# Fitting a nanobody to a DUF1330 protein

A tryptophan on a β-strand marks this site on a DUF1330 domain-containing protein from Pseudomonadota. Around it lie loops containing proline and glycine, and helices bearing charged side chains. The binder is a 114-residue nanobody. Every structure and binding outcome here is predicted, not measured.

Target sequence: MADLPNTNNEEIEKFKIIAQSDNDRPVLMLNLNRYRPEAEYPKGKLYKEYMTVLDQLLSEVGGEIKWRTKVHGTLVGSQNIHEAIGIWYPSHRAFLNLMSAPSSERNMLLRKEAVAHADLHRCEAD

Starting nanobody: QVQLVETGGGLVQPGGSLRLSCTASGFSGKIYAWTWYRQAPGKQRELVAVISRSGDKTNYTDSVRGRFTISRDNTKNMVYLQMNSLKPEDTAVYYCNVNGSRSWGQGTQVTVSS

Predicted starting complex, target first:
Amino acid sequence: MADLPNTNNEEIEKFKIIAQSDNDRPVLMLNLNRYRPEAEYPKGKLYKEYMTVLDQLLSEVGGEIKWRTKVHGTLVGSQNIHEAIGIWYPSHRAFLNLMSAPSSERNMLLRKEAVAHADLHRCEAD
Amino acid sequence: QVQLVETGGGLVQPGGSLRLSCTASGFSGKIYAWTWYRQAPGKQRELVAVISRSGDKTNYTDSVRGRFTISRDNTKNMVYLQMNSLKPEDTAVYYCNVNGSRSWGQGTQVTVSS
Repeated sequence: MADLPNTNNEEIEKFKIIAQSDNDRPVLMLNLNRYRPEAEYPKGKLYKEYMTVLDQLLSEVGGEIKWRTKVHGTLVGSQNIHEAIGIWYPSHRAFLNLMSAPSSERNMLLRKEAVAHADLHRCEAD
Repeated sequence: QVQLVETGGGLVQPGGSLRLSCTASGFSGKIYAWTWYRQAPGKQRELVAVISRSGDKTNYTDSVRGRFTISRDNTKNMVYLQMNSLKPEDTAVYYCNVNGSRSWGQGTQVTVSS
């Protein structure tokens, strides 16, 4: 998380406050991804390996992919996004625990190779 | 206040088995995920096993895969860790955790020694 480009420090600080509080609660993280050509989304070997390691990483912190869907086009707006992924976590702290989970390093390497652009949004869990 | 109580530790010979239990009380929300961690002297806590909110998704650190089994009882707010084929390297204090939270119990000591 700290090494991600285009971070919004105000939103990160809000997230950390919730994670450290007694009012911590489940969270949905909306990932809007555009993949590099080398990933060959959606059937390529690199994309599939990235998703496999991501699923492993999420399980290490009690998170899970709740849904994911291919983005066929953008009717309004200027983003070029290939996939939208809703990732659920049992708490904000569980999301922050991703950085220290056993699969974290491998996931980060694969993400750098597979993902050209990402937006990450904090959403209501249900 | 969330209180976590780990039980079931003890002294066992290599190759033996133990079953750990953990209860949670004072928790005002839902328990979605349970995690077992362990901590050997002078080391940081490390992940051992996770069971997700569906109960069907489990994960284990590589050193215990195939030997340890995590399970849960949602009606009792309990999580279990069945530990088989125990090795001296499994010696540690074992802790449970709910939802990745900051709350910890006192843990339960597991000692594997001949």

Residues are numbered sequentially along each chain, not by an antibody scheme. Every change is made in the binder, and each step is compared with the parent, the best design so far.

At the start, the binder's CDR1 lays Y32 against target P26, W88 and P90. CDR2 meets the target between D55 and E64, while framework residue L47 rests on target E60 and P102. CDR3 reaches target Q20, P90, S91 and R93.

## Step 1: V50L

In the V50L variant, predicted recognition of the target is poorer than in the parent. Binder V50, in CDR2, packs against target E60. Leucine is also hydrophobic but reaches farther, and may not fit with these neighbors. The variant has no reliable pose to test that idea, and valine stays.

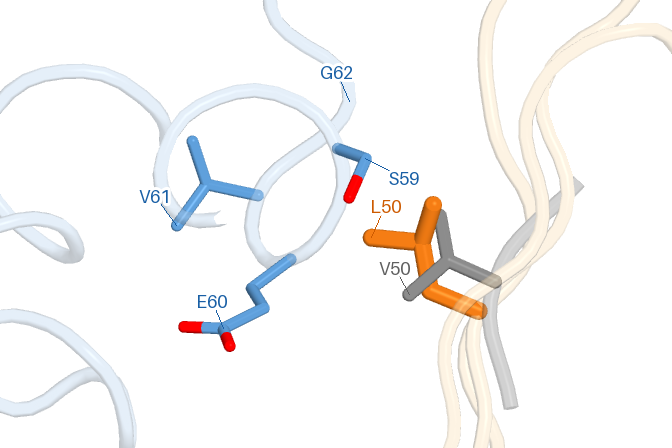
V50L beside target S59, E60, V61 and G62, with the old side chain gray, the new one orange and the target's residues blue. Here and below, any dashes link polar atoms that lie close in one sampled model; the text follows the consensus of the predictions, so the two can differ.

## Step 2: A33L+G100T+R102L

Think of A33L+G100T+R102L as a downgrade to predicted binding. Binder A33 grazes target G62 and P90, and G100 lies lightly against S91, R93, A94 and N97, so larger residues could crowd either spot. Leucine also cannot make R102's hydrogen bond to the target Q20 backbone. The modelled placement is uncertain, and the parent stands.

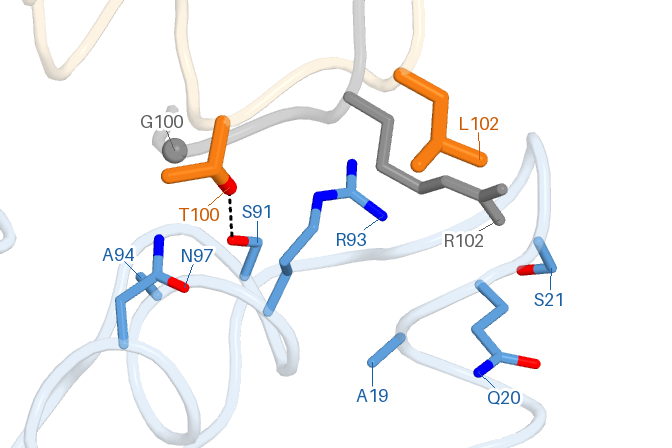
G100T and R102L near target Q20, S91, R93, A94 and N97.

## Step 3: R53I+N59L+R102K

Once R53I+N59L+R102K is made, the binder is expected to grip the target far more loosely than the parent does. Binder R53 forms a salt bridge with target E64 and packs on W88, while N59 hydrogen-bonds to target Q56 and S59. Isoleucine and leucine cannot supply those polar contacts, and lysine shortens CDR3's reach at 102. No dependable complex emerges, and none of the changes is kept.

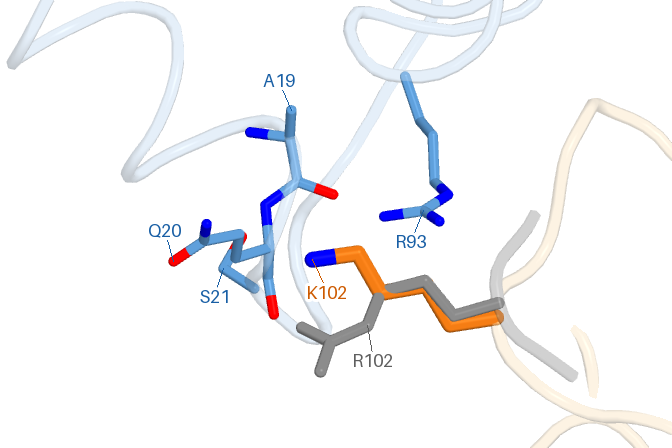
R102K near target A19, Q20 and R93, with the variant laid onto the parent's pose.

## Step 4: N59H

Swapped into the parent, N59H boosts predicted binding. Histidine gives up asparagine's hydrogen bonds to target Q56, retains the bond and packing with target S59, and adds packing against E60. Its ring plausibly covers more of this helix while remaining polar enough for the serine. N59H is carried forward.

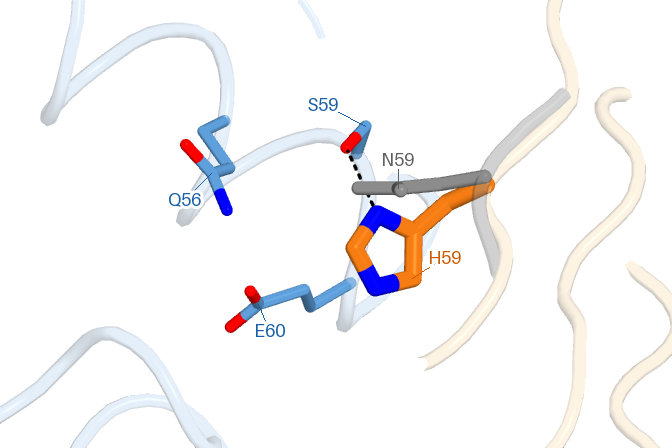
N59H beside target Q56, S59 and E60.

## Step 5: K57L+G100S+R102K

In the K57L+G100S+R102K variant, predicted recognition is far poorer than in the parent. Leucine removes the charge that pairs binder K57 with target D55. Serine may constrain the backbone of binder G100, which now hydrogen-bonds to target N97, and lysine at 102 keeps a positive charge near target R93. Without a trustworthy pose the effects cannot be separated. The parent is retained.

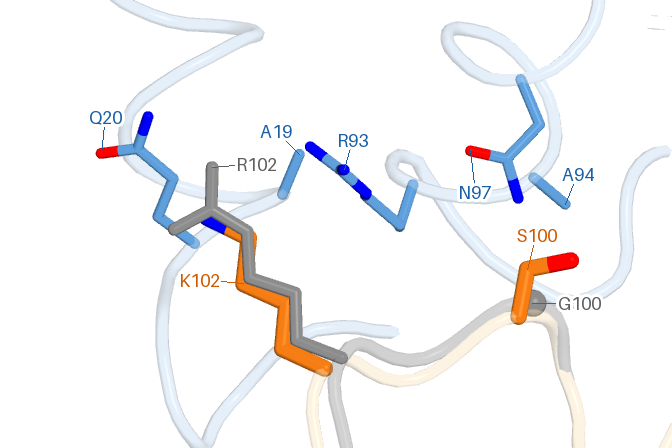
G100S and R102K near target Q20, R93, A94 and N97, with the variant superimposed on the parent's pose.

## Step 6: S52R

Think of S52R as a downgrade to computed binding. Binder S52, in CDR2, has no consistent contact with the target. Arginine packs against target G62 and E64, hydrogen-bonds to the G63 backbone and forms a salt bridge with E64. These contacts look favorable and do not explain the loss. Serine stays.

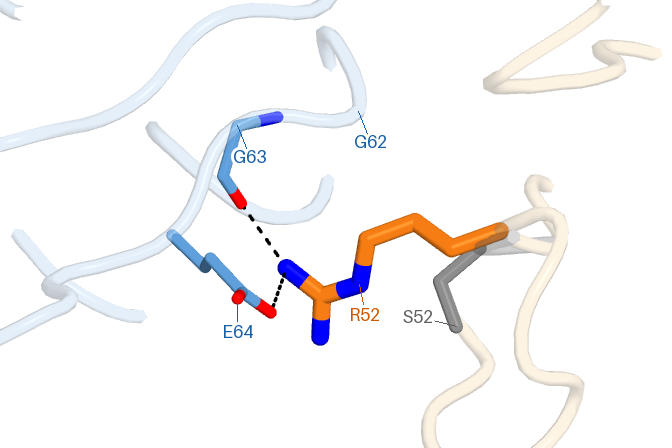
S52R beside target G62, G63 and E64.

## Step 7: V50L+S52R+H59T

Once V50L+S52R+H59T is made, the binder is predicted to grip more tightly than the parent does. Binder L50 packs against target V61 and G62, where valine met E60. R52 hydrogen-bonds to the target G63 backbone, this time without the E64 salt bridge. T59 preserves histidine's contacts and adds a hydrogen bond to the backbone of target S59. Elsewhere, binder A33 loses its packing on target P90.

V50L and S52R each lowered predicted binding alone, so their value appears to depend on their neighbors. The smaller threonine may let CDR2 settle differently, but no variant isolates it. All three changes pass into the new parent.

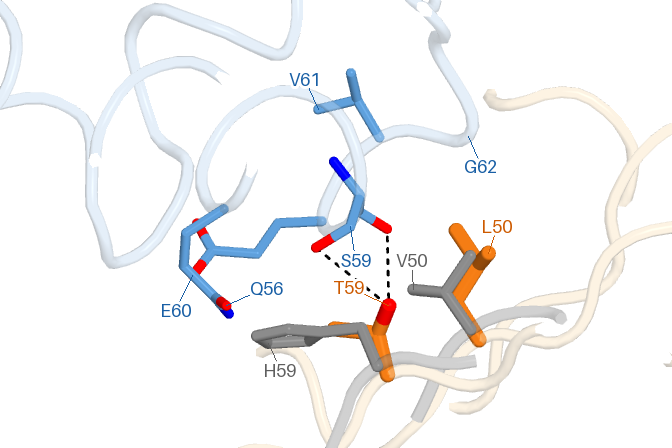
H59T and V50L along target Q56, S59, E60, V61 and G62.

## Step 8: Y32S+R52K

Swapped into the parent, Y32S+R52K severely impairs predicted binding. Serine removes the binder ring that lies against target P26, W88 and P90. Lysine keeps the charge at 52 but lacks arginine's flat guanidinium group, and may miss the target G63 backbone. The variant cannot be placed with confidence and is set aside.

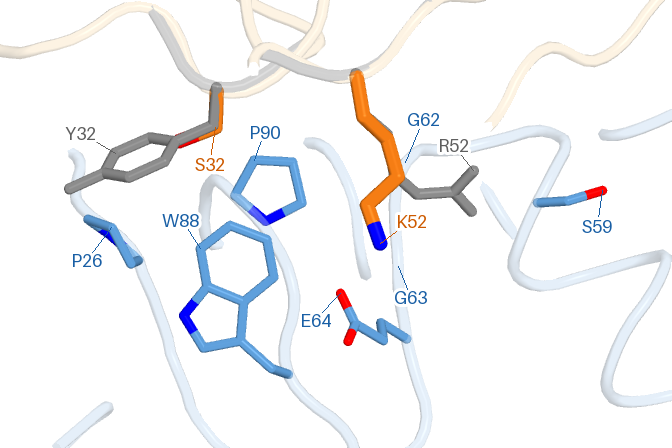
R52K and Y32S near target G63, P26, W88 and P90, with the variant overlaid on the parent's pose.

## Step 9: R52T+T59N+R102K

In the R52T+T59N+R102K variant, modelled recognition is much poorer than in the parent. Threonine at 52 is probably too short to reach target G63. Asparagine replaces binder T59, which bonds to both the side chain and backbone of target S59, and lysine alters the packing surface that R102 offers target Q20 and R93. The binding geometry is unresolved, and the parent remains.

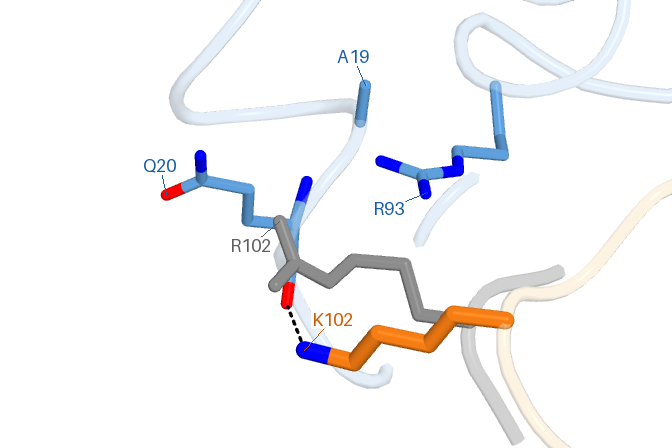
R102K beside target A19, Q20 and R93.

## Step 10: R52H+T59R

Think of R52H+T59R as a large downgrade to predicted binding. Binder H52 packs on target G62 but loses the hydrogen bond to G63. Binder R59 still packs on target S59 and E60, trading threonine's hydrogen bonds for a salt bridge with E60. Binder K57 also gains a salt bridge, with target E64. Exposed charge pairs compete with water, and may be poor compensation for the lost bonds. Neither change is kept.

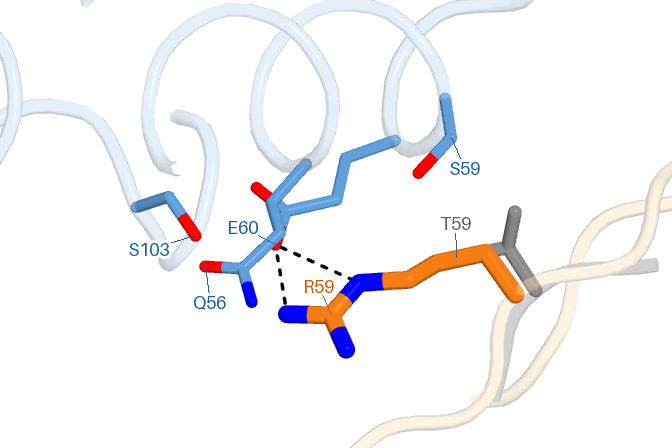
T59R beside target Q56, S59 and E60.

## Step 11: Y32W+R52D

Once Y32W+R52D is made, the binder is expected to hold the target far more loosely. Tryptophan remains aromatic but may be too bulky between target P26, W88 and P90. Aspartate cannot donate arginine's hydrogen bond to target G63, and puts negative charge near target E64. With no convincing pose, either could be responsible. The parent continues.

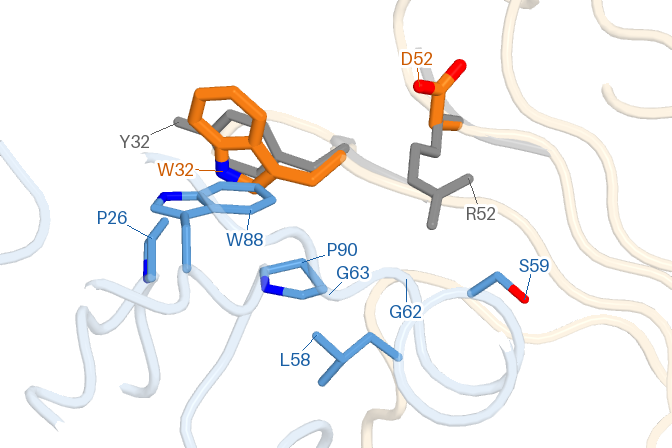
Y32W and R52D near target P26, W88, P90 and G63, with the variant laid onto the parent's pose.

## Step 12: Y32F+L50I+S101E

Swapped into the parent, Y32F+L50I+S101E greatly impairs computed binding. Phenylalanine removes only the hydroxyl of binder Y32, and isoleucine moves the branch of the side chain facing target V61 and G62. Glutamate replaces binder S101, which just brushes target R93, and could in principle attract it. No reliable arrangement results, and the parent's contacts do not explain so large a loss. All three are dropped.

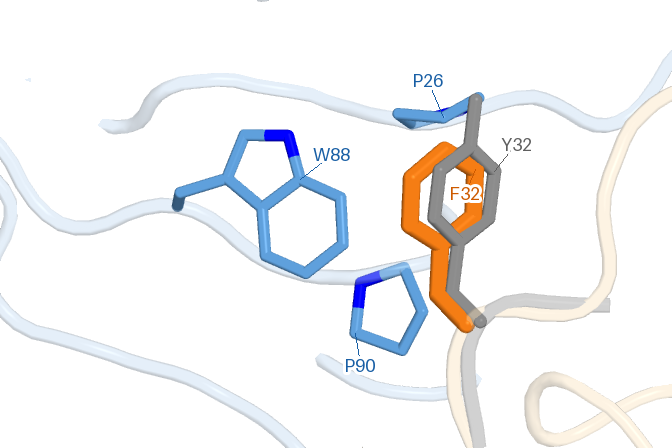
Y32F against target P26, W88 and P90, with the variant superimposed on the parent's pose.

## Step 13: Y32L+N99Y

In the Y32L+N99Y variant, predicted recognition is far poorer than in the parent. Binder Y32 and N99 both pack on target P90, and N99 also bonds through its backbone to target S91. Removing a ring from one position and adding one to the other probably disrupts that shared fit, though the variant's placement is uncertain. The parent is unchanged.

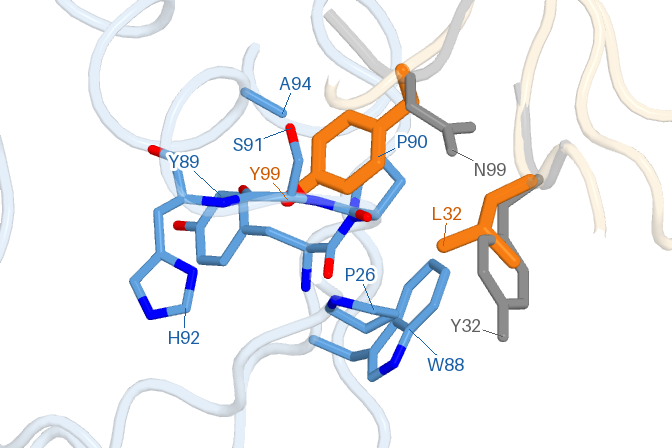
N99Y and Y32L around target P26, W88, P90 and S91, with the variant overlaid on the parent's pose.

## Step 14: G29N+G55D

Think of G29N+G55D as an upgrade to predicted binding. Neither binder glycine has a lasting target contact. N29, in CDR1, now hydrogen-bonds to the backbone of target D24. Binder D55, in CDR2, lies near the like charge of target E64, which would ordinarily be unfavorable. However, binder S54 gains a hydrogen bond to target E64, and binder K57 gains a salt bridge with target D55.

Replacing glycines may also steady the loops, but the gain cannot be assigned to either change. Both are carried forward.

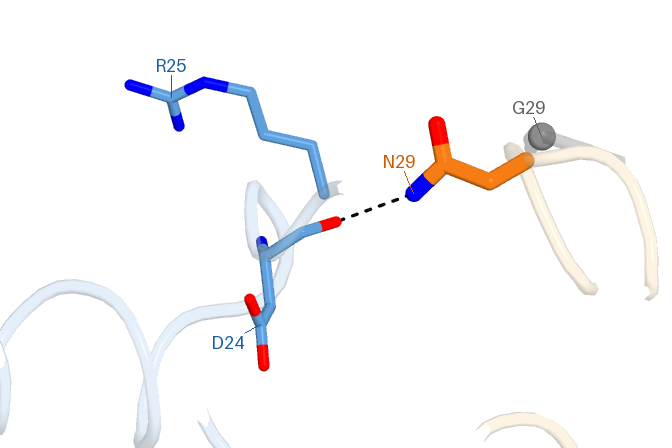
G29N beside target D24 and R25.

## Step 15: Y32K

Once Y32K is made, the binder is predicted to grip far more loosely than the parent does. A flexible, charged chain replaces the ring against target P26, W88 and P90, and no well-defined complex is found. This isolated change suggests that the patch suits a flat, uncharged partner, as prolines and tryptophan often do. Tyrosine stays.

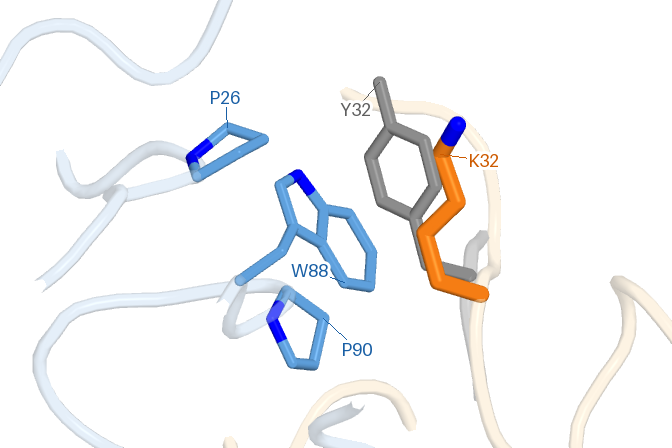
Y32K among target P26, W88 and P90.

## Step 16: R52T

Swapped into the parent, R52T sharply impairs predicted binding. Threonine loses the hydrogen bond to target G63 and makes no consistent contact of its own. Binder S54 loses its bond to target E64, binder D55 no longer lies close to that glutamate, and R102 stops packing on target R93. In this setting, arginine seems to help seat the wider interface, and it is retained.

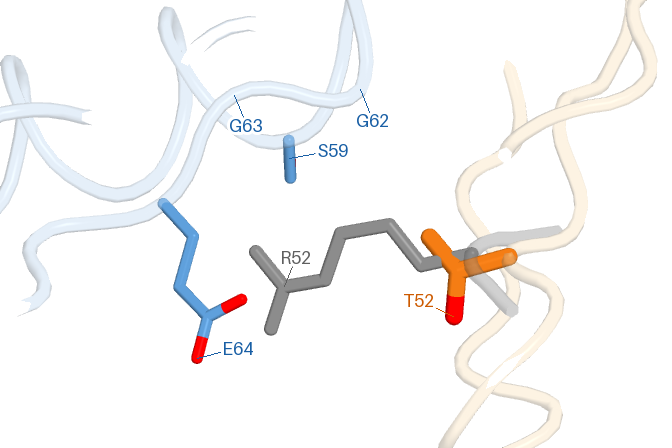
R52T near target S59, G62, G63 and E64.

## Step 17: Y32R+S54K+N99S

In the Y32R+S54K+N99S variant, predicted recognition is much poorer than in the parent. Arginine brings charge to the target's P26, W88 and P90 patch, and serine at 99 offers less surface to P90. Lysine could pair with target E64, but replaces binder S54, which already hydrogen-bonds to it. No credible pose distinguishes these effects, and the parent stands.

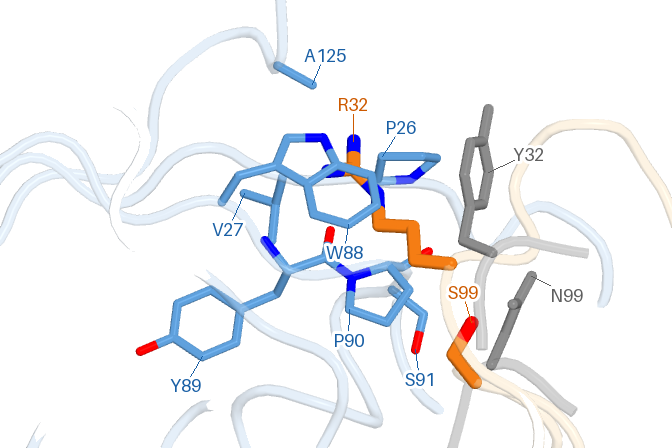
Y32R and N99S near target P26, W88, P90 and S91, with the variant laid onto the parent's pose.

## The resulting design

The best design comes from step 14 and differs from the start by G29N+V50L+S52R+G55D+N59T. Its predicted binding is far better than the starting nanobody's, and its interface is modelled with confidence.

Final sequence: QVQLVETGGGLVQPGGSLRLSCTASGFSNKIYAWTWYRQAPGKQRELVALIRRSDDKTTYTDSVRGRFTISRDNTKNMVYLQMNSLKPEDTAVYYCNVNGSRSWGQGTQVTVSS

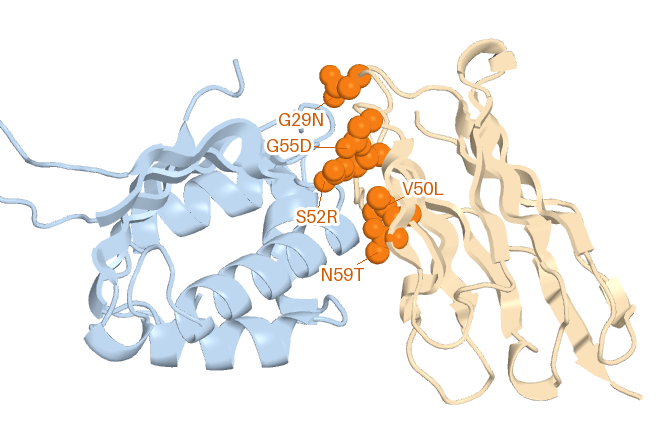
The whole final complex, with the target pale blue, the binder pale orange and the side chains that differ from the start as orange spheres.

## What this target wants

The predictions favor tyrosine at binder position 32, against target P26, W88 and P90. Every variant replacing it fares far worse, although only lysine is tested alone.

Along target S59 to G63, they favor a matched CDR2 set: hydrophobic leucine at 50, long hydrogen-bonding arginine at 52 and small polar threonine at 59. These are best transferred together, since leucine and arginine each lower predicted binding when introduced alone into earlier parents.

Around this core, the favored design has polar N29 reaching the target D24 backbone, S54 bonding to target E64 and positive K57 pairing with target D55. Binder D55 arrives with N29, and its own value is unknown. Framework L47 packs on target E60 and P102. In CDR3, N99 and G100 make backbone hydrogen bonds to target S91 and N97, while R102 packs on target Q20 and R93. Every variant altering CDR3 fares worse, but always with changes elsewhere too.

The predictions argue against putting a charge at binder position 32, shortening R52 once the CDR2 set is in place, or giving up the hydrogen bonds to target S59 and G63 in exchange for more salt bridges.